# A nanobody against a Corynebacterium transcriptional regulator

The target is a transcriptional regulator from Corynebacterium, or possibly one domain of it.

Target sequence: MPFGLRKCYAIPGSLDELRGPFDGMILLPQSIHWAKKGGSTVDLSTPGGRSIAYGAALGEGTLEQVCAIVNRDHLLGDWVAIPKSIRMTALWESRFDELERTLTDQQCAYYASFPNEF

Starting nanobody, numbered sequentially along the chain: QVQLQESGGGLVQAGGSLTLSCAVSGLTVSTYDMGWFRQAPGKEREFVAAIYSKVDLIYYTDSVKGRFTISRDNAKNTVFLQMNSLKPEDTAVYYCAAGENLFFGSRRAIESVDYWGQGTQVTVSS

The two are predicted to dock like this:
């Protein structure tokens, strides 16, 4: 089974747990943004900055990190643009009706069917 | 007894720099969330920056974007705020703050503070 189908992602029980700041600057730990040299500050007031921060948090973060970084309202607006794996997309879209659908029901059923034990 | 003692405030011209220090006793800066708040005359105390130890994050309010840097020295149990490119609107009393679980960058962050320092005045003249 490919690693992309076995990878587990931290997902909150409700989008209301996403209490990240609406704006401001955040320095991400290298554990979730390890491709970034020299540790740099990301601007959450811009779509580009949020794409970096949310992509890193959703892909690599602990549940506490996801909830601390991601803002609920921005996630809803940014969802399509955030870089994410198809597996992660399926897990979130199958759980949260508020997110814009980018996958078919068949894709969600398939990619979300693998265990997600985090 | 927990004590947070700020130092490094003063008068500086616009465009200048200051470093604030917060010497901490009675708790360990590496395990607490540590932050800086400020209060301008006639305004409510507001969040500036924090290190969130449990999630290993640093966050800054938008108004200090690119100009302020929070850091800590765990061996000295001290937290710092490096303030560059200071503007008259940065004039305030700056407070060191500690909490087991500081709220993240919200207007209600004050409610999550367990311990406050006594404050140090920063005055930026034009």
């Amino acid at each position: 089974m490919p690693f992309g189908l076995r990878k587990c992602y931290a997902i909150p029980g409700s989008l209301d747990e996403l209490r990240g700041p609406f704006d401001g600057m955040i320095l991400l730990p290298q554990s979730i943004h390890w491709a970034k040299k020299g540790g740099s500050t990301v601007d959450l007031s811009t779509p580009g900055g949020r794409s970096i921060a949310y992509g890193a948090a959703l892909g690599e973060g602990t549940l506490e990190q996801v909830c601390a970084i991601v803002n609920r309202d921005h996630l809803l607006g940014d969802w399509v643009a955030i870089p994410k794996s198809i597996r992660m997309t399926a897990l979130w879209e199958s759980r949260f009706d508020e997110l814009e659908r980018t996958l078919t029901d068949q894709q969600c059923a398939y990619y979300a069917s693998f265990p997600n034990e985090f | 007894q927990v004590q947070l003692q700020e130092s490094g405030g003063g008068l500086v011209q616009a465009g200048g720099s200051l470093t604030l220090s917060c010497a901490v006793s009675g708790l360990t800066v590496s395990t607490y969330d540590m932050g800086w708040f400020r209060q301008a005359p006639g305004k409510e105390r507001e969040f500036v920056a924090a290190i969130y130890s449990k999630v290993d994050l640093i966050y800054y309010t938008d108004s200090v974007k690119g100009r302020f840097t929070i850091s800590r020295d765990n061996a000295k149990n001290t937290v710092f705020l490096q303030m560059n490119s200071l503007k008259p609107e940065d004039t305030a009393v700056y407070y060191c703050a500690a909490g087991e679980n500081l709220f993240f960058g919200s207007r209600r962050a004050i409610e999550s503070v367990d311990y406050w320092g006594q404050g140090t005045q920063v005055t930026v003249s034009s």

Every structure and binding outcome here is a prediction drawn from a modelled interface, not a measurement.

## 1. V55Y and D56Y

With V55Y and D56Y in CDR2, the modelled complex seems far more loosely bound. The binder's Val55 had rested against the target's helical Glu64, Gln65 and Ala68, and its Asp56 against target Pro29. The candidate cannot be placed reliably; the rings may be too bulky, though neither can be blamed alone.

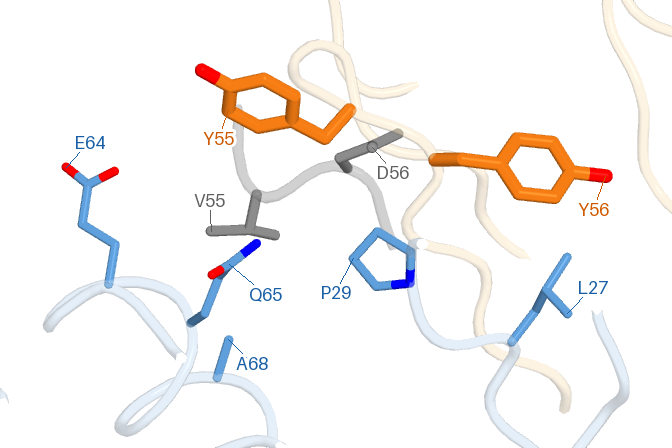
V55Y and D56Y laid onto the earlier pose, with old side chains gray, new ones orange, and target residues, including Pro29, Glu64 and Gln65, blue. In every panel, a dashed line is a polar contact in that particular model; the text counts only contacts that most of the models share.

## 2. L57Y

Relative to the incumbent, still the starting design, L57Y sharply reduces predicted binding. Leu57 of CDR2 had nestled among target Leu28, Pro29, Ala68 and Ile69. Tyrosine leaves the docking uncertain, perhaps because this nonpolar patch cannot accommodate a rigid ring with a polar tip.

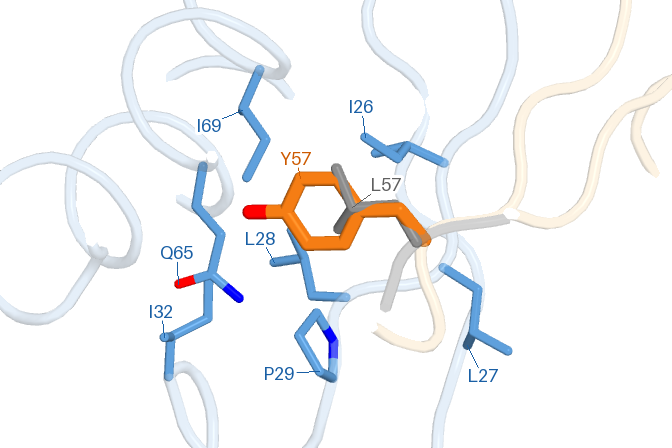
L57Y laid onto the earlier pose, near target Leu28, Pro29 and Ile69.

## 3. G105D

Against the target, G105D makes for a better predicted binder, which becomes the incumbent. Gly105 of CDR3 had no lasting contact; aspartate only grazes target Arg19, while the binder's Leu57 loses target Pro29. Charge attraction or a stiffer loop could help, but the contacts do not settle the cause.

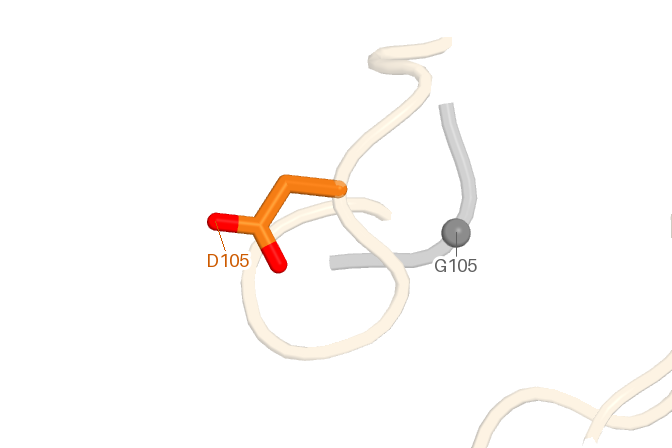
G105D, with no target residue near enough to be drawn.

## 4. L57Q

The binder with L57Q is predicted to fall far short of the incumbent. Leu57 now lies against target Ile26, Ala68 and Ile69, whereas glutamine yields no dependable arrangement. Its amide probably gives up water without finding polar partners there.

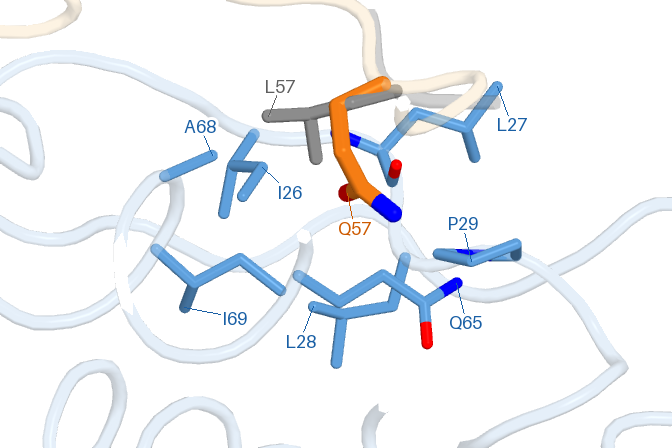
L57Q beside target Ile26, Ala68 and Ile69.

## 5. L57A

With L57A, the modelled complex seems much more loosely bound. Alanine meets target Pro29 but gives up Ile26, Ala68 and Ile69. The binder's Asp56, Tyr59 and Phe104 also lose packing, although Tyr59 gains a hydrogen bond to the backbone of target Ala68. A methyl group appears too small to fill the patch.

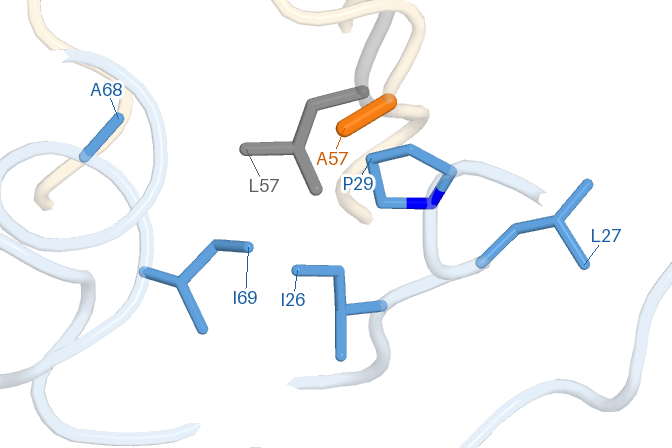
L57A beside target Ile26, Pro29, Ala68 and Ile69.

## 6. D56A and L57Y

Together, D56A and L57Y greatly reduce predicted binding. The old side chains covered target Pro29, Ile26, Ala68 and Ile69, and the candidate has no trustworthy placement. Shrinking the neighbouring residue does not appear to make room for tyrosine.

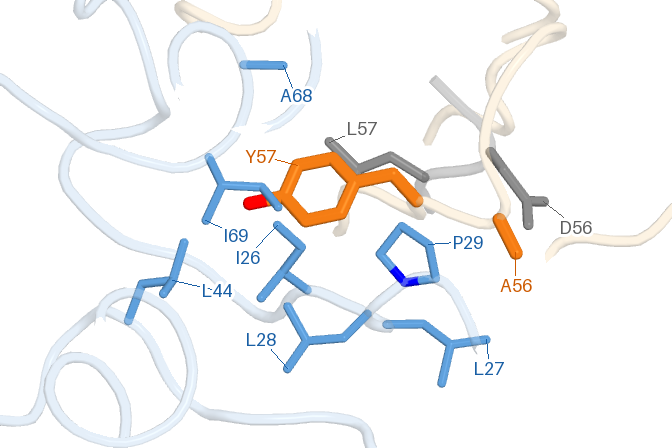
D56A and L57Y laid onto the earlier pose, near target Ile26, Pro29 and Ile69.

## 7. L57Y with Asp105 present

L57Y, now added alone to the G105D design, makes for a far worse predicted binder. Leucine's fit against target Ile26, Ala68 and Ile69 gives way to an uncertain docking. Tyrosine is thus enough to cause a large loss without D56A.

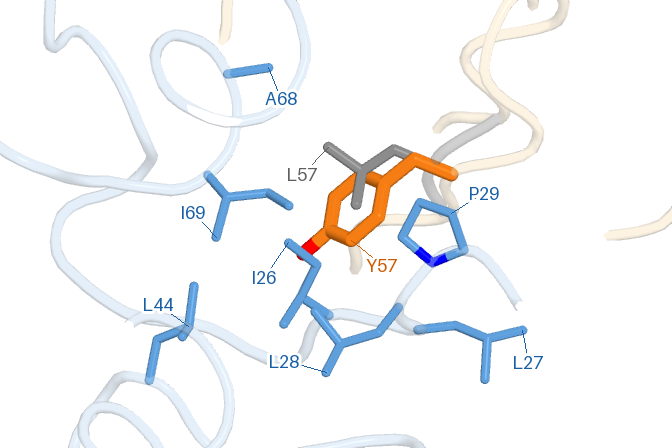
L57Y laid onto the earlier pose, near target Ile26, Ala68 and Ile69.

## 8. D56L

The binder with D56L roughly matches the incumbent in predicted binding, so Asp56 stays. Leucine leans on target Pro29 as aspartate did, suggesting that this contact neither needs a charge nor rewards extra hydrophobicity.

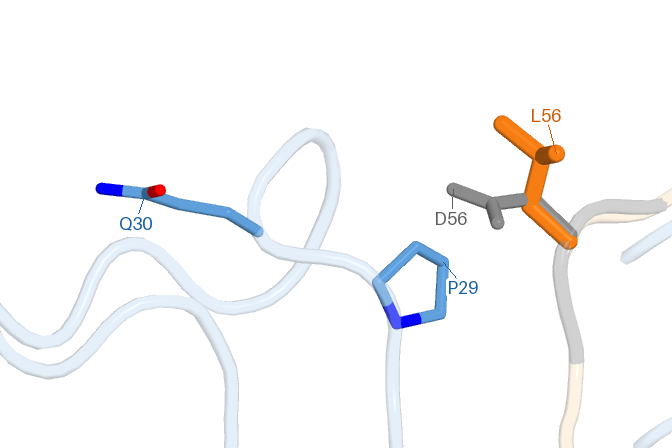
D56L beside target Pro29 and Gln30.

## 9. V55D

With V55D, the modelled complex seems far more loosely bound. Valine's packing against target Glu64, Gln65 and Ala68 is replaced by no credible binding mode. A carboxylate here would probably be costly to bury and repelled by Glu64.

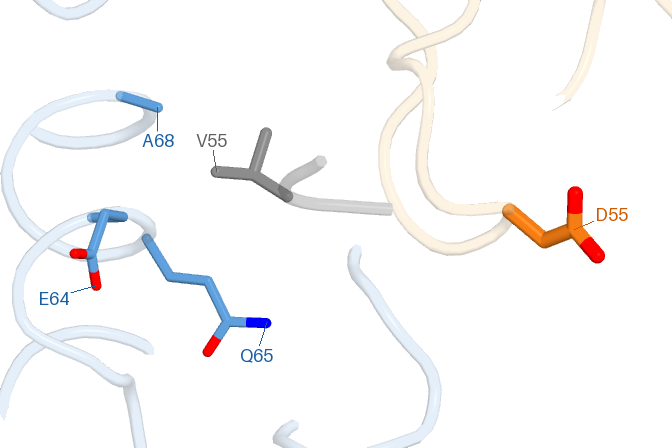
V55D laid onto the earlier pose, near target Glu64, Gln65 and Ala68.

## 10. F104Y

Relative to the incumbent, F104Y improves predicted binding, and it is carried forward with G105D. In CDR3, Phe104 had touched only target Ala68; tyrosine keeps that contact and extends across the target loop at Arg19, Gly20 and Pro21. Its hydroxyl may suit the loop's polar backbone, although no hydrogen bond is evident.

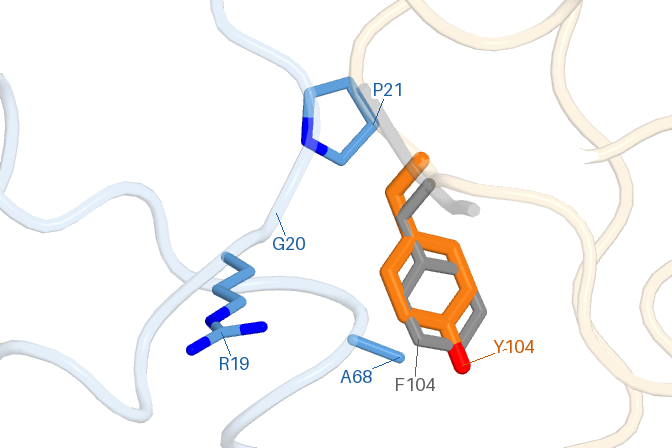
F104Y beside target Arg19, Gly20, Pro21 and Ala68.

## 11. L57F

L57F makes for a worse predicted binder. Phenylalanine retains target Ile26, Ala68 and Ile69 and adds Pro21 and Pro29. However, the binder's Asp56 and Tyr60 lose their packing with target Pro29 and Met25, respectively, and its Tyr59 loses a hydrogen bond to the backbone of target Asp23. The ring seems to gain contact at its neighbours' expense.

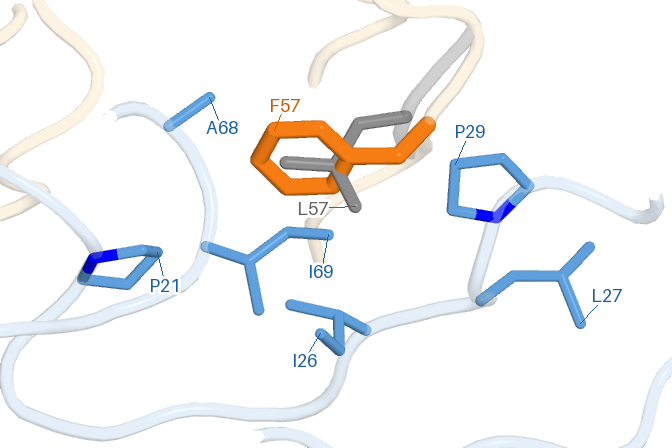
L57F among target Pro21, Ile26, Pro29, Ala68 and Ile69.

## 12. L57V and Y59F

The binder with L57V and Y59F is predicted to roughly match the incumbent, which stays. Valine keeps target Ile26 and Ile69 and exchanges Ala68 for Pro29. Phe59, also in CDR2, keeps target Pro21 and Ile26 but loses Gly24 and the hydrogen bond to Asp23. A smaller branched hydrocarbon at 57 seems acceptable, at least in this pairing.

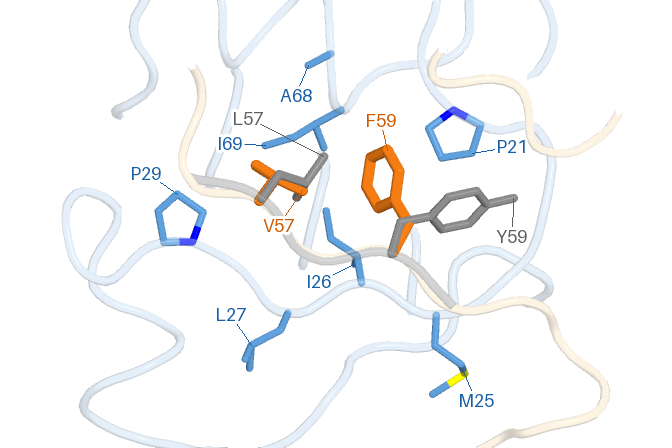
L57V and Y59F beside target Pro21, Ile26, Pro29 and Ile69.

## 13. Y59S

With Y59S, the modelled complex seems about as tightly bound, and Tyr59 is retained. Serine merely brushes target Pro21, Met25 and Ile26, giving up both the ring's packing and its bond to the Asp23 backbone. Those contacts apparently contribute little on balance.

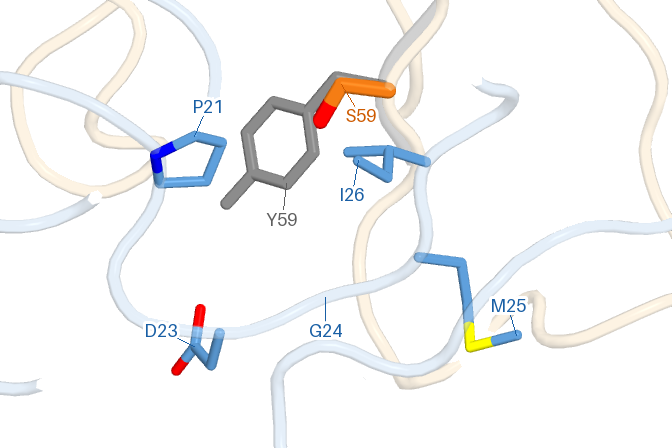
Y59S near target Pro21, Asp23, Met25 and Ile26.

## 14. D56L and L57N

The combination of D56L and L57N steeply reduces predicted binding. No reliable model replaces the old contacts with target Pro29, Ile26, Ala68 and Ile69. Since D56L alone was neutral earlier, the likelier cause is asparagine's polar amide facing the hydrophobic patch.

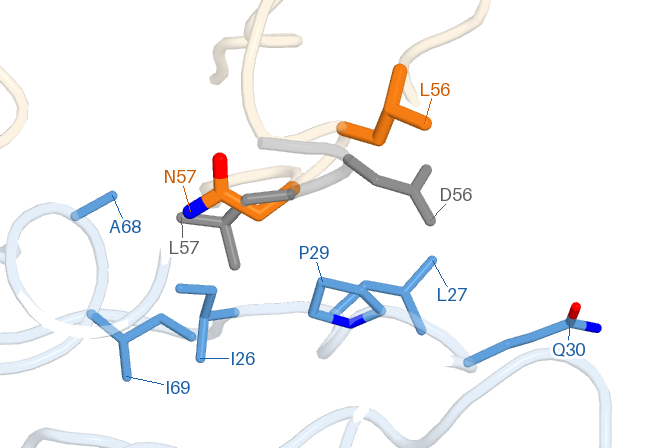
D56L and L57N beside target Ile26, Pro29, Ala68 and Ile69.

## 15. Y59F and Y104T

Y59F with Y104T makes for a far worse predicted binder, whose position on the target is uncertain. The mutations remove the hydroxyl that bonded to target Asp23 and the ring that spanned target Arg19 to Pro21 and Ala68. Earlier tolerance at position 59 casts suspicion on Y104T or on the pairing, but this candidate cannot separate them.

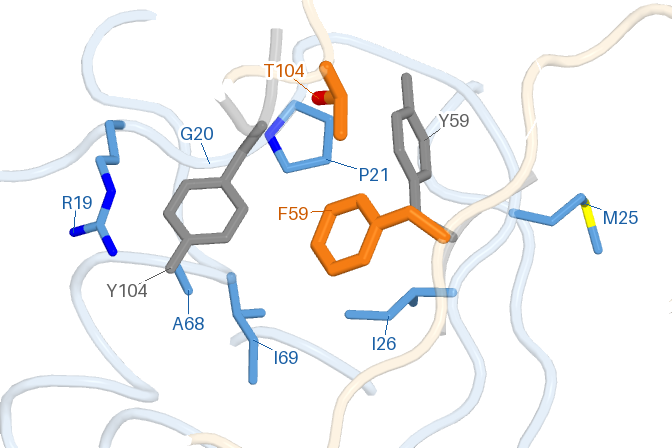
Y59F and Y104T near target Arg19, Pro21, Ile26 and Ala68.

## 16. Y104T and S106N

The binder with Y104T and S106N is predicted to outbind the incumbent, and both mutations are kept. Thr104 still touches target Ala68, but trades tyrosine's loop packing for hydrogen bonds to the backbones of target Arg19 and Ala68. Where Ser106 only skimmed target Asp23, Asn106 hydrogen-bonds to it and to the backbone of Phe22, and rests against Pro21.

Nearby, the binder's Asp105 gains a main-chain hydrogen bond with target Arg19, and its Arg107 meets target Phe22. Against this, binder Arg108 approaches the like-charged Arg19, and binder Leu57 and Tyr60 lose packing with target Ala68 and Met25, respectively. CDR3 appears to settle differently along the target loop. Neither mutation earns the credit alone, and the contrast with candidate 15 suggests that threonine's value depends on its company.

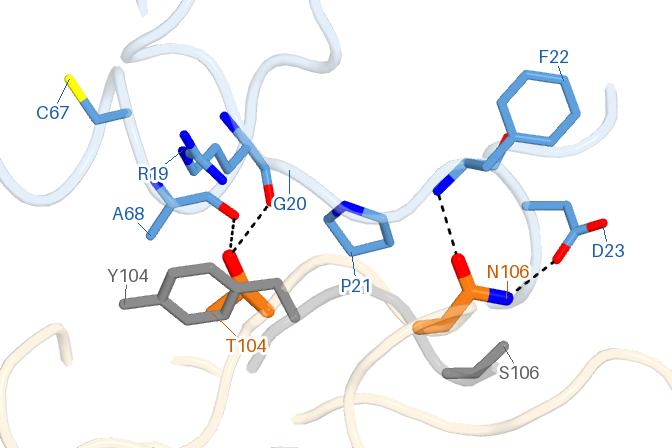
Y104T and S106N beside target Arg19, Pro21, Phe22, Asp23 and Ala68.

## 17. N106T

With N106T, the modelled complex seems about as tightly bound, so Asn106 remains. Threonine preserves the contact with target Pro21 but drops the hydrogen bonds to Phe22 and Asp23. Packing or loop shape may therefore matter more here than those bonds.

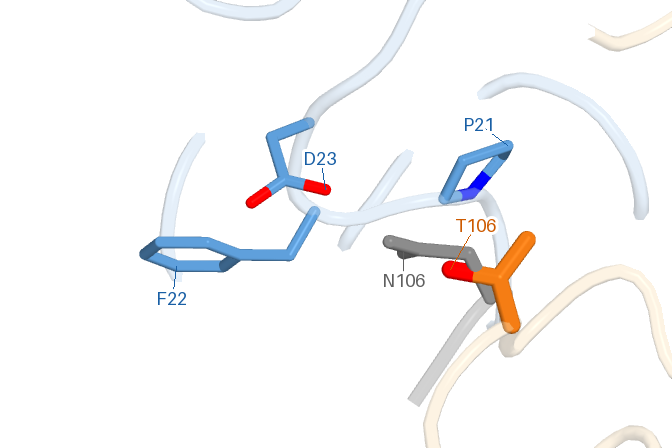
N106T beside target Pro21, Phe22 and Asp23.

## The resulting design

Candidate 16 is the best overall. It carries F104T, G105D and S106N relative to the starting nanobody and is predicted to bind far better.

Final sequence: QVQLQESGGGLVQAGGSLTLSCAVSGLTVSTYDMGWFRQAPGKEREFVAAIYSKVDLIYYTDSVKGRFTISRDNAKNTVFLQMNSLKPEDTAVYYCAAGENLFTDNRRAIESVDYWGQGTQVTVSS

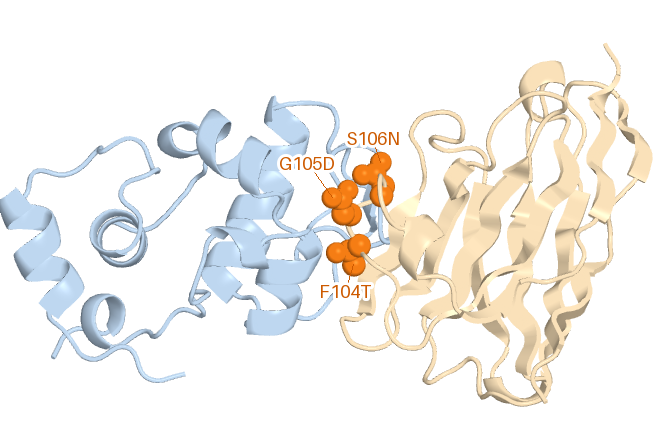
The whole final complex, with the target pale blue, the binder pale orange and the side chains changed by F104T, G105D and S106N as orange spheres.

## What the target wants

The predictions favor keeping CDR2's compact hydrophobic side chains: valine at 55 against the target helix, and leucine, or possibly valine, at 57 against target Ile26 and Ile69. Beside them, binder Ile58 and Tyr60 pair their backbones with target Leu27 and Met25, and binder Lys65 forms a salt bridge with target Asp43, although no mutation tests these. Positions 56 and 59 appear more permissive, accepting leucine and serine, respectively.

The predicted gains come from CDR3 along the target loop from Arg19 to Asp23. The models favor aspartate at 105, with either tyrosine at 104 or, better, threonine at 104 accompanied by asparagine or threonine at 106.

They disfavor aspartate at 55, paired tyrosines at 55 and 56, and polar, aromatic or very small side chains at 57, as well as Thr104 combined with Phe59 while 106 remains serine.